The surface that this antibody Fv came to cover, on a Fis family transcriptional regulator from Gammaproteobacteria, consisted of a β-strand and the helices and loops around it. Every structure and every verdict on binding here came from computation rather than measurement.

Target sequence: MKKSDKKIEKTLREALTAVCDEALGTIKGFVWLTHLVNFDVFPQSLKIVCVFETDDEQKQALDAQQDVFLYDHIQAKLSAVNIKIKNIRSHVFFDSEETCQRLHGGKWEERFKRLSTLH

Starting Fv: VH: EVQLVQSGAEVKKPGESLKISCKGSGYTFTRHLRGWVRQMPGEGLEWLGIIITSSGKAKYSPSFQGQVTISVDKSINTAYLHWSSLKASDTAMYFCARINLYPSFDDDNSRYFDPWGQGTLVTVSS VL: EIQMTQSPSTLSASVGDRVTITCRASQSNDLYLAWYQQKPGKAPKLLIYKASKRQSGVPSRFSASGSGTEFTLTISGLQPDDFATYYCQQSGFRRSAFGQGTKVEIK

A model of the two together, with the target as the first chain:
Amino acid sequence: MKKSDKKIEKTLREALTAVCDEALGTIKGFVWLTHLVNFDVFPQSLKIVCVFETDDEQKQALDAQQDVFLYDHIQAKLSAVNIKIKNIRSHVFFDSEETCQRLHGGKWEERFKRLSTLH
Amino acid sequence: EVQLVQSGAEVKKPGESLKISCKGSGYTFTRHLRGWVRQMPGEGLEWLGIIITSSGKAKYSPSFQGQVTISVDKSINTAYLHWSSLKASDTAMYFCARINLYPSFDDDNSRYFDPWGQGTLVTVSS
Amino acid sequence: EIQMTQSPSTLSASVGDRVTITCRASQSNDLYLAWYQQKPGKAPKLLIYKASKRQSGVPSRFSASGSGTEFTLTISGLQPDDFATYYCQQSGFRRSAFGQGTKVEIK
Repeated sequence: MKKSDKKIEKTLREALTAVCDEALGTIKGFVWLTHLVNFDVFPQSLKIVCVFETDDEQKQALDAQQDVFLYDHIQAKLSAVNIKIKNIRSHVFFDSEETCQRLHGGKWEERFKRLSTLH
Repeated sequence: EVQLVQSGAEVKKPGESLKISCKGSGYTFTRHLRGWVRQMPGEGLEWLGIIITSSGKAKYSPSFQGQVTISVDKSINTAYLHWSSLKASDTAMYFCARINLYPSFDDDNSRYFDPWGQGTLVTVSS
Repeated sequence: EIQMTQSPSTLSASVGDRVTITCRASQSNDLYLAWYQQKPGKAPKLLIYKASKRQSGVPSRFSASGSGTEFTLTISGLQPDDFATYYCQQSGFRRSAFGQGTKVEIK
């Protein structure tokens, strides 16, 4: 990984950790988020996956439009570090521990590899 | 280096109130989340709950809901465990621990208790 | 609520022995399974995370495996420093359950 990629990675982690802190305090059922990126196609390749504990909690949060909270805060934190995303909604994805358990035995590394190949 | 330093041992009587503390120091991506674990004399580990230090929002184990209060002073990165009225059955060692907030592809320990505070022994006797 | 059951509760062994501790979960949700070591009067220490990965600084004689509802911790070539109590933990972000513990004693 190039030196510039490592700096961008650190910047992403810091910004998205701030979003994660806010979401943990605001959104019932939210448990964590992460990013997937191919630095050769940055920022277009950036994916942010927001994970809920259960499918029901994910549904309830989306029904209550708490995805808008996530879009807005992610956009704001990335913009503050000069990472410009034109359509943030196309970069943010929602998932659950229950879905990962059901489809991949709870193995997020395996699930993220398959999600990356499908795109 | 992330460290958690807990307040000193306490000897109390039933019915008294008590607040014990857990102060964090050092840089971390996950400094905003603190958990509490109880260990009764000669017994195993029991999860009490967690608190998000940035928002002050706490989640409790069902067994402990309503029995203790977890709170935080984020200005000094300190979490608290508070009893309004102690019982003899509250006699135990109490640990705080950090839960890493953000899973990382470079760091796989984000869902575990690490580091732990040194523990606070609480003794409640008449 | 997830319950974790360890066996045996107590294990007597000699230096150099191979010991195995088993942990069973009441529900299959295993990616965040951890093992901790605790010595008397001390805080627990993380040994294994994600069911099989050693934490930094943990000797290679410690290994772990398992998935679903059944997990094992193995110590190959037990050392004097390894006499302690071991706990498994299934950790979800908003829920956590510890096993009852396994005390490894000198024979």

Residues are numbered sequentially along each chain, and those without a heavy-chain or light-chain label belong to the target. The starting Fv, the initial running best, could not be placed on the target with confidence.

The first design made the heavy-chain swaps L101->K and Y102->R in CDR-H3, and was predicted to be a worse binder than the running best. Two hydrophobic side chains became cationic, but with neither version reliably docked, no contact could explain the difference.

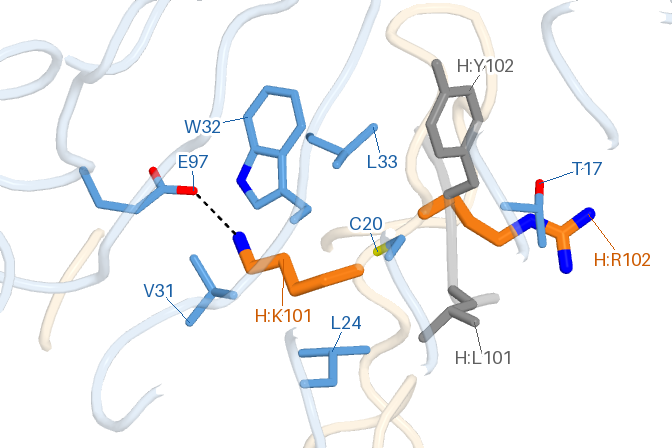
Heavy-chain L101->K and Y102->R near target T17, C20, L24 and W32, with old side chains gray, new ones orange and target residues blue. In every panel, a dashed line is a polar contact in that particular model; a bond that most other predictions lack is treated as absent in the text.

Following heavy-chain R31->N and light-chain G92->H, the Fv was predicted to bind more strongly, and both swaps were kept. A credible pose appeared, in which heavy-chain N31 in CDR-H1 grazed T17 and light-chain H92 in CDR-L3 rested against V31. Histidine offered a packing surface that glycine lacked, although either swap could have been responsible.

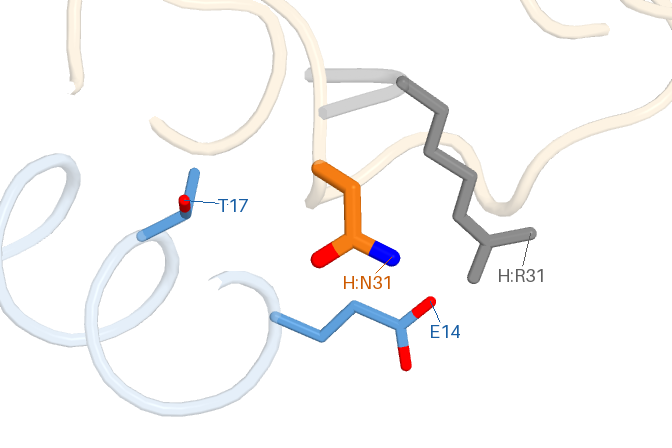
Heavy-chain R31->N near target E14 and T17, with the old binder laid onto the new pose.

After heavy-chain K57->R and Y102->I, predicted affinity fell, and the pose became uncertain. Heavy-chain K57 in CDR-H2 had hydrogen-bonded to the backbone of G25. Heavy-chain Y102 had packed against R13, L16, L33, T34 and H35, forming hydrogen bonds to both the backbone and side chain of H35. Isoleucine has neither the ring nor the hydroxyl, making it the likelier culprit.

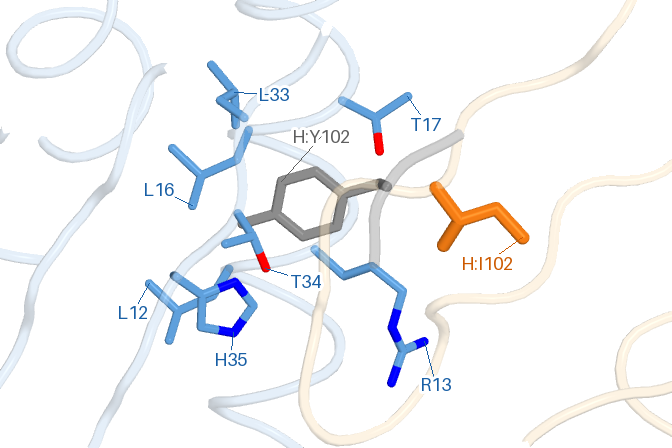
Heavy-chain Y102->I among target R13, L16, L33, T34 and H35.

A design combining heavy-chain Y102->W and R111->Q with light-chain Q27->A and S28->D was expected to bind far less tightly. No dependable pose remained. Previously, heavy-chain R111 had lain against W32, light-chain Q27 had brushed Q101, and light-chain S28 had hydrogen-bonded to the backbone of G105. Tryptophan may have been too bulky for the tyrosine's site, but four simultaneous swaps left the cause open.

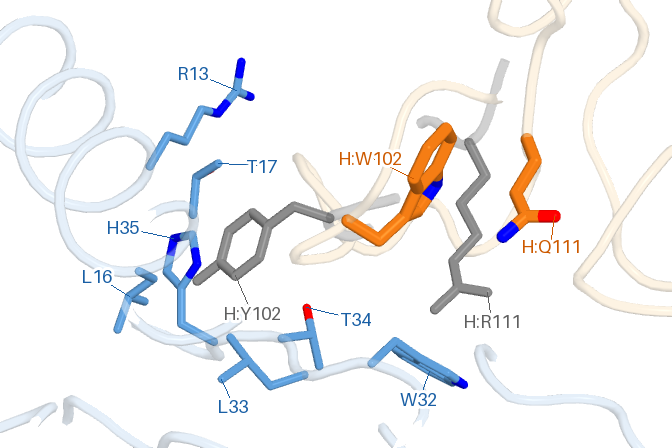
Heavy-chain Y102->W and R111->Q near target R13, W32 and H35.

The heavy-chain Y102->P and F105->E variant was modelled as a far worse binder. It too lacked a reliable pose. Proline removed the tyrosine's ring and constrained the backbone, while glutamate put a negative charge where phenylalanine had touched L36, E109 and F112. A largely hydrophobic patch bordered by an acid would probably be a poor home for a carboxylate.

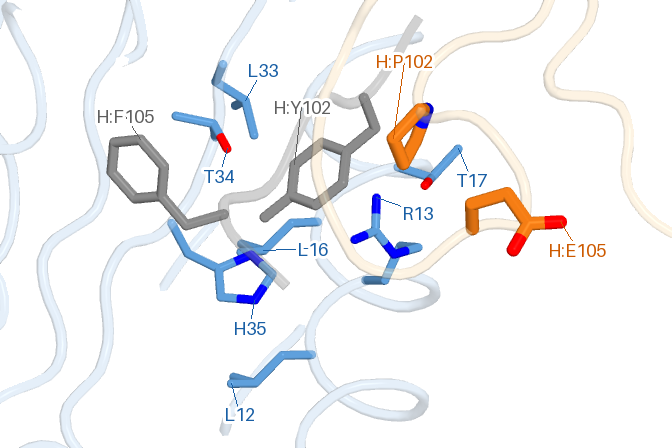
Heavy-chain Y102->P and F105->E, with target R13, L16, T34 and H35.

With heavy-chain S54->N, P103->N and F105->N, plus light-chain Y32->I, predicted binding weakened. Docking was again uncertain. Heavy-chain S54 had only skimmed D21, but heavy-chain P103 and light-chain Y32 had both packed against W32, the tyrosine also hydrogen-bonding to W32 and E97. Losing those rings along with the phenylalanine plausibly stripped away too much packing.

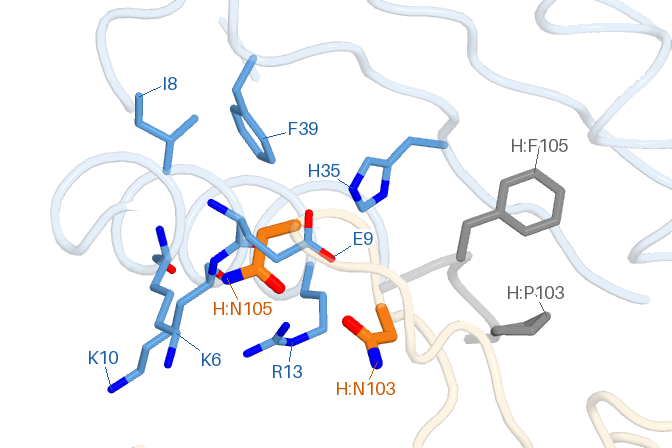
Heavy-chain F105->N and P103->N laid onto the earlier design's pose, with target E9, R13, H35 and F39.

Computed affinity after heavy-chain K57->H, S104->K, D106->Y and N109->Y was reduced. In the running best, heavy-chain K57 had bonded to G25, S104 had hydrogen-bonded to E9, D106 had sat near the like charge of E9, and N109 had leaned on R13. Removing a repulsion should help in principle, but the variant had no trustworthy pose to show what outweighed it.

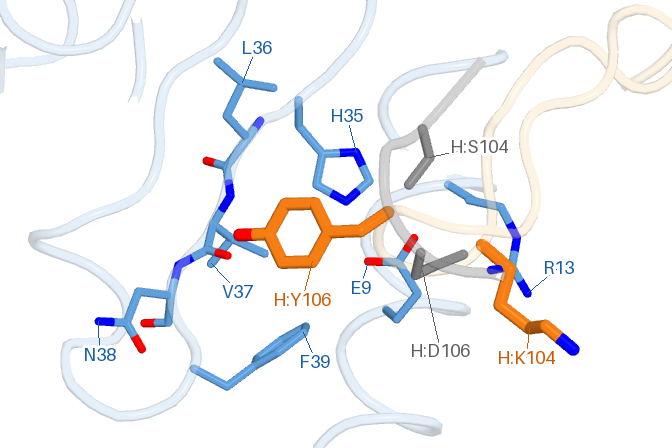
Heavy-chain D106->Y and S104->K laid onto the earlier design's pose, near target E9, R13, H35 and F39.

The heavy-chain H32->Y and P103->V variant was expected to bind far more tightly, and became the running best. The direct contacts hardly explained this. Heavy-chain position 32 made no persistent contact before or after, and valine preserved proline's packing against W32 and backbone hydrogen bond to T34. Valine favors extended backbones and may have suited a loop lying along the target's strand. Elsewhere, heavy-chain L101 gained contact with T17, heavy-chain F105 with T34 and light-chain S67 with K107, while heavy-chain R111 left W32.

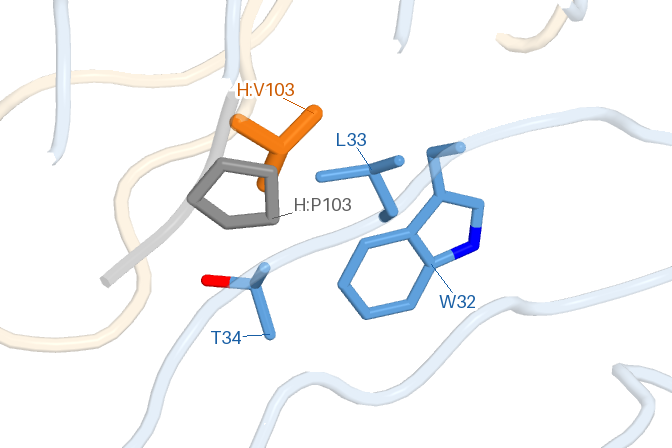
Heavy-chain P103->V beside target W32, L33 and T34.

Pairing heavy-chain I52->Y with light-chain H92->F gave a worse predicted binder. Heavy-chain position 52 touched L24 either way. The histidine, however, had packed against V31 and hydrogen-bonded to E53, whereas phenylalanine, whose ring cannot form that bond, lay against E97. This acidic neighborhood may have preferred a polar ring.

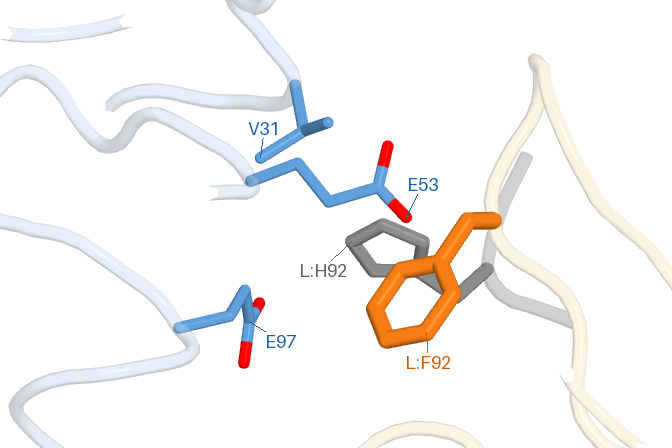
Light-chain H92->F near target V31, E53 and E97.

Following heavy-chain F105->L and light-chain F93->I, modelled binding strengthened, and both were carried forward. The heavy-chain phenylalanine had touched T34, W108, E109 and F112, while leucine settled against L36 and F112. Light-chain position 93 stayed on L24, and light-chain H92 lost its packing against V31. Smaller aliphatic groups may have fitted these nonpolar spots more comfortably, though neither swap was tested alone.

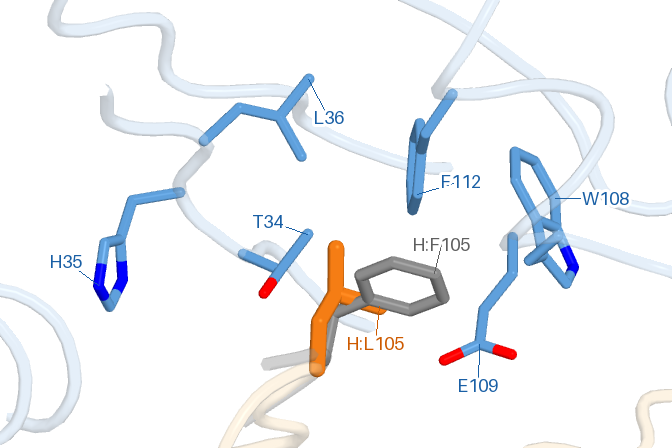
Heavy-chain F105->L among target T34, L36, W108, E109 and F112.

Predicted affinity after heavy-chain S55->A and light-chain S91->G was about the same, so the running best stood. Heavy-chain position 55 only grazed G25 and light-chain position 91 had no lasting contact, with or without the swaps. Neither hydroxyl appeared to matter much.

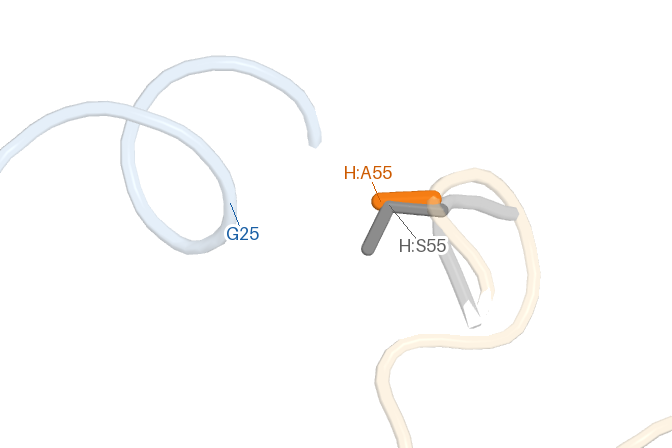
Heavy-chain S55->A beside target G25.

The heavy-chain K59->Q and S104->Y variant was expected to bind far less tightly. Glutamine gave up the lysine's faint contact with L24. Where serine had just reached R13 and T34, tyrosine hydrogen-bonded to E9 and packed against E9, R13 and H35. Despite these additions, heavy-chain N109 lost R13 and heavy-chain D107 no longer sat close to E9, suggesting that the large ring displaced its own loop.

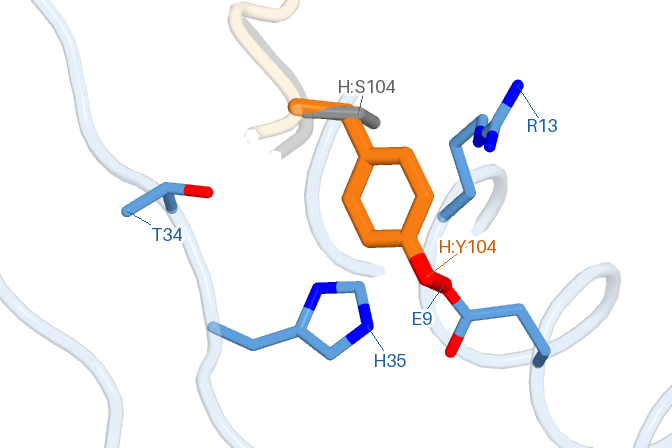
Heavy-chain S104->Y among target E9, R13, T34 and H35.

The design with heavy-chain I52->V, K57->D, L101->F and D106->Y was predicted to be a better binder, and all four were retained. Tyrosine replaced a carboxylate near E9 with a ring that packed against E9, H35, L36, V37 and F39, and it hydrogen-bonded to the backbone of V37. Phenylalanine covered T17, C20, D21 and L24 as leucine had, valine added G25 to its L24 contact, and aspartate stayed against G25 without the lysine's hydrogen bond. The tyrosine offered the clearest rationale, but it had also appeared in an earlier losing design, so its benefit remained an inference.

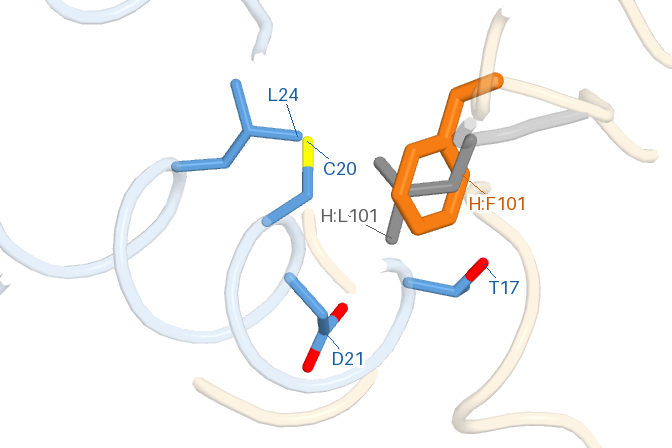
Heavy-chain L101->F against target T17, C20, D21 and L24.

Following heavy-chain L33->P and light-chain R94->S, the Fv was predicted to bind more weakly. The arginine had packed against V31 and E53 and formed a salt bridge with E57, whereas the short, neutral serine held no steady contact. Proline only brushed D21 and L24 where leucine had packed against L24, and heavy-chain F101 lost T17 and C20. Either swap could have been costly.

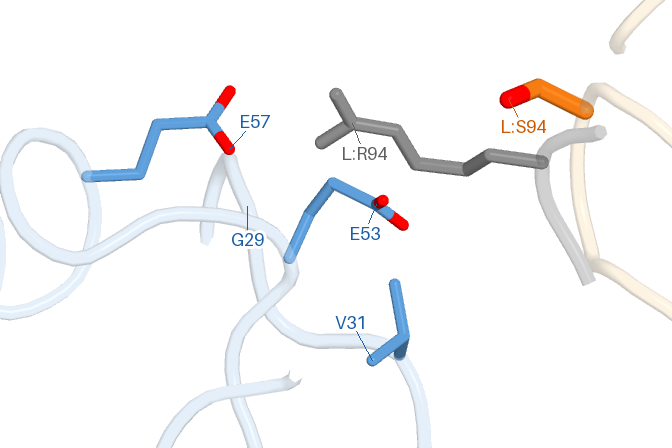
Light-chain R94->S near target V31, E53 and E57.

The best design overall was therefore the thirteenth, confidently posed and predicted to bind far better than the start. It carried heavy-chain R31->N, H32->Y, I52->V, K57->D, L101->F, P103->V, F105->L and D106->Y, with light-chain G92->H and F93->I.

Final Fv: VH: EVQLVQSGAEVKKPGESLKISCKGSGYTFTNYLRGWVRQMPGEGLEWLGIIVTSSGDAKYSPSFQGQVTISVDKSINTAYLHWSSLKASDTAMYFCARINFYVSLYDDNSRYFDPWGQGTLVTVSS VL: EIQMTQSPSTLSASVGDRVTITCRASQSNDLYLAWYQQKPGKAPKLLIYKASKRQSGVPSRFSASGSGTEFTLTISGLQPDDFATYYCQQSHIRRSAFGQGTKVEIK

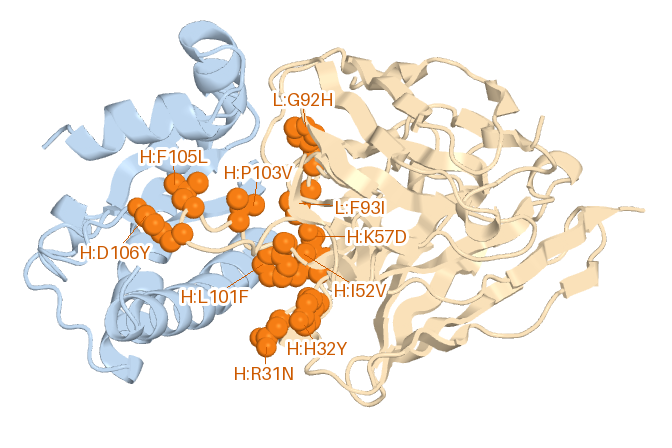
The whole final complex, with the target pale blue, the binder pale orange and side chains that differ from the start as orange spheres.

The predictions favored an interface centered on CDR-H3. In the heavy-chain loop, that meant a hydrophobe at 101 against the helix from T17 to L24, tyrosine at 102 bonding to H35, valine at 103 against W32, a small residue at 104, leucine at 105 on F112 and tyrosine at 106 reaching V37 and F39. Around this core, aliphatic groups at heavy-chain 33 and 52 and light-chain 93 covered L24, light-chain Y32 engaged W32 and E97, and light-chain R94 and R95 paired with E57 and E53. With the caveat that swaps always came in groups, the predictions argued against replacing heavy-chain Y102, enlarging heavy-chain 104, making heavy-chain 105 polar, or removing the light-chain hydrogen-bond donors and positive charge that faced the target's glutamates.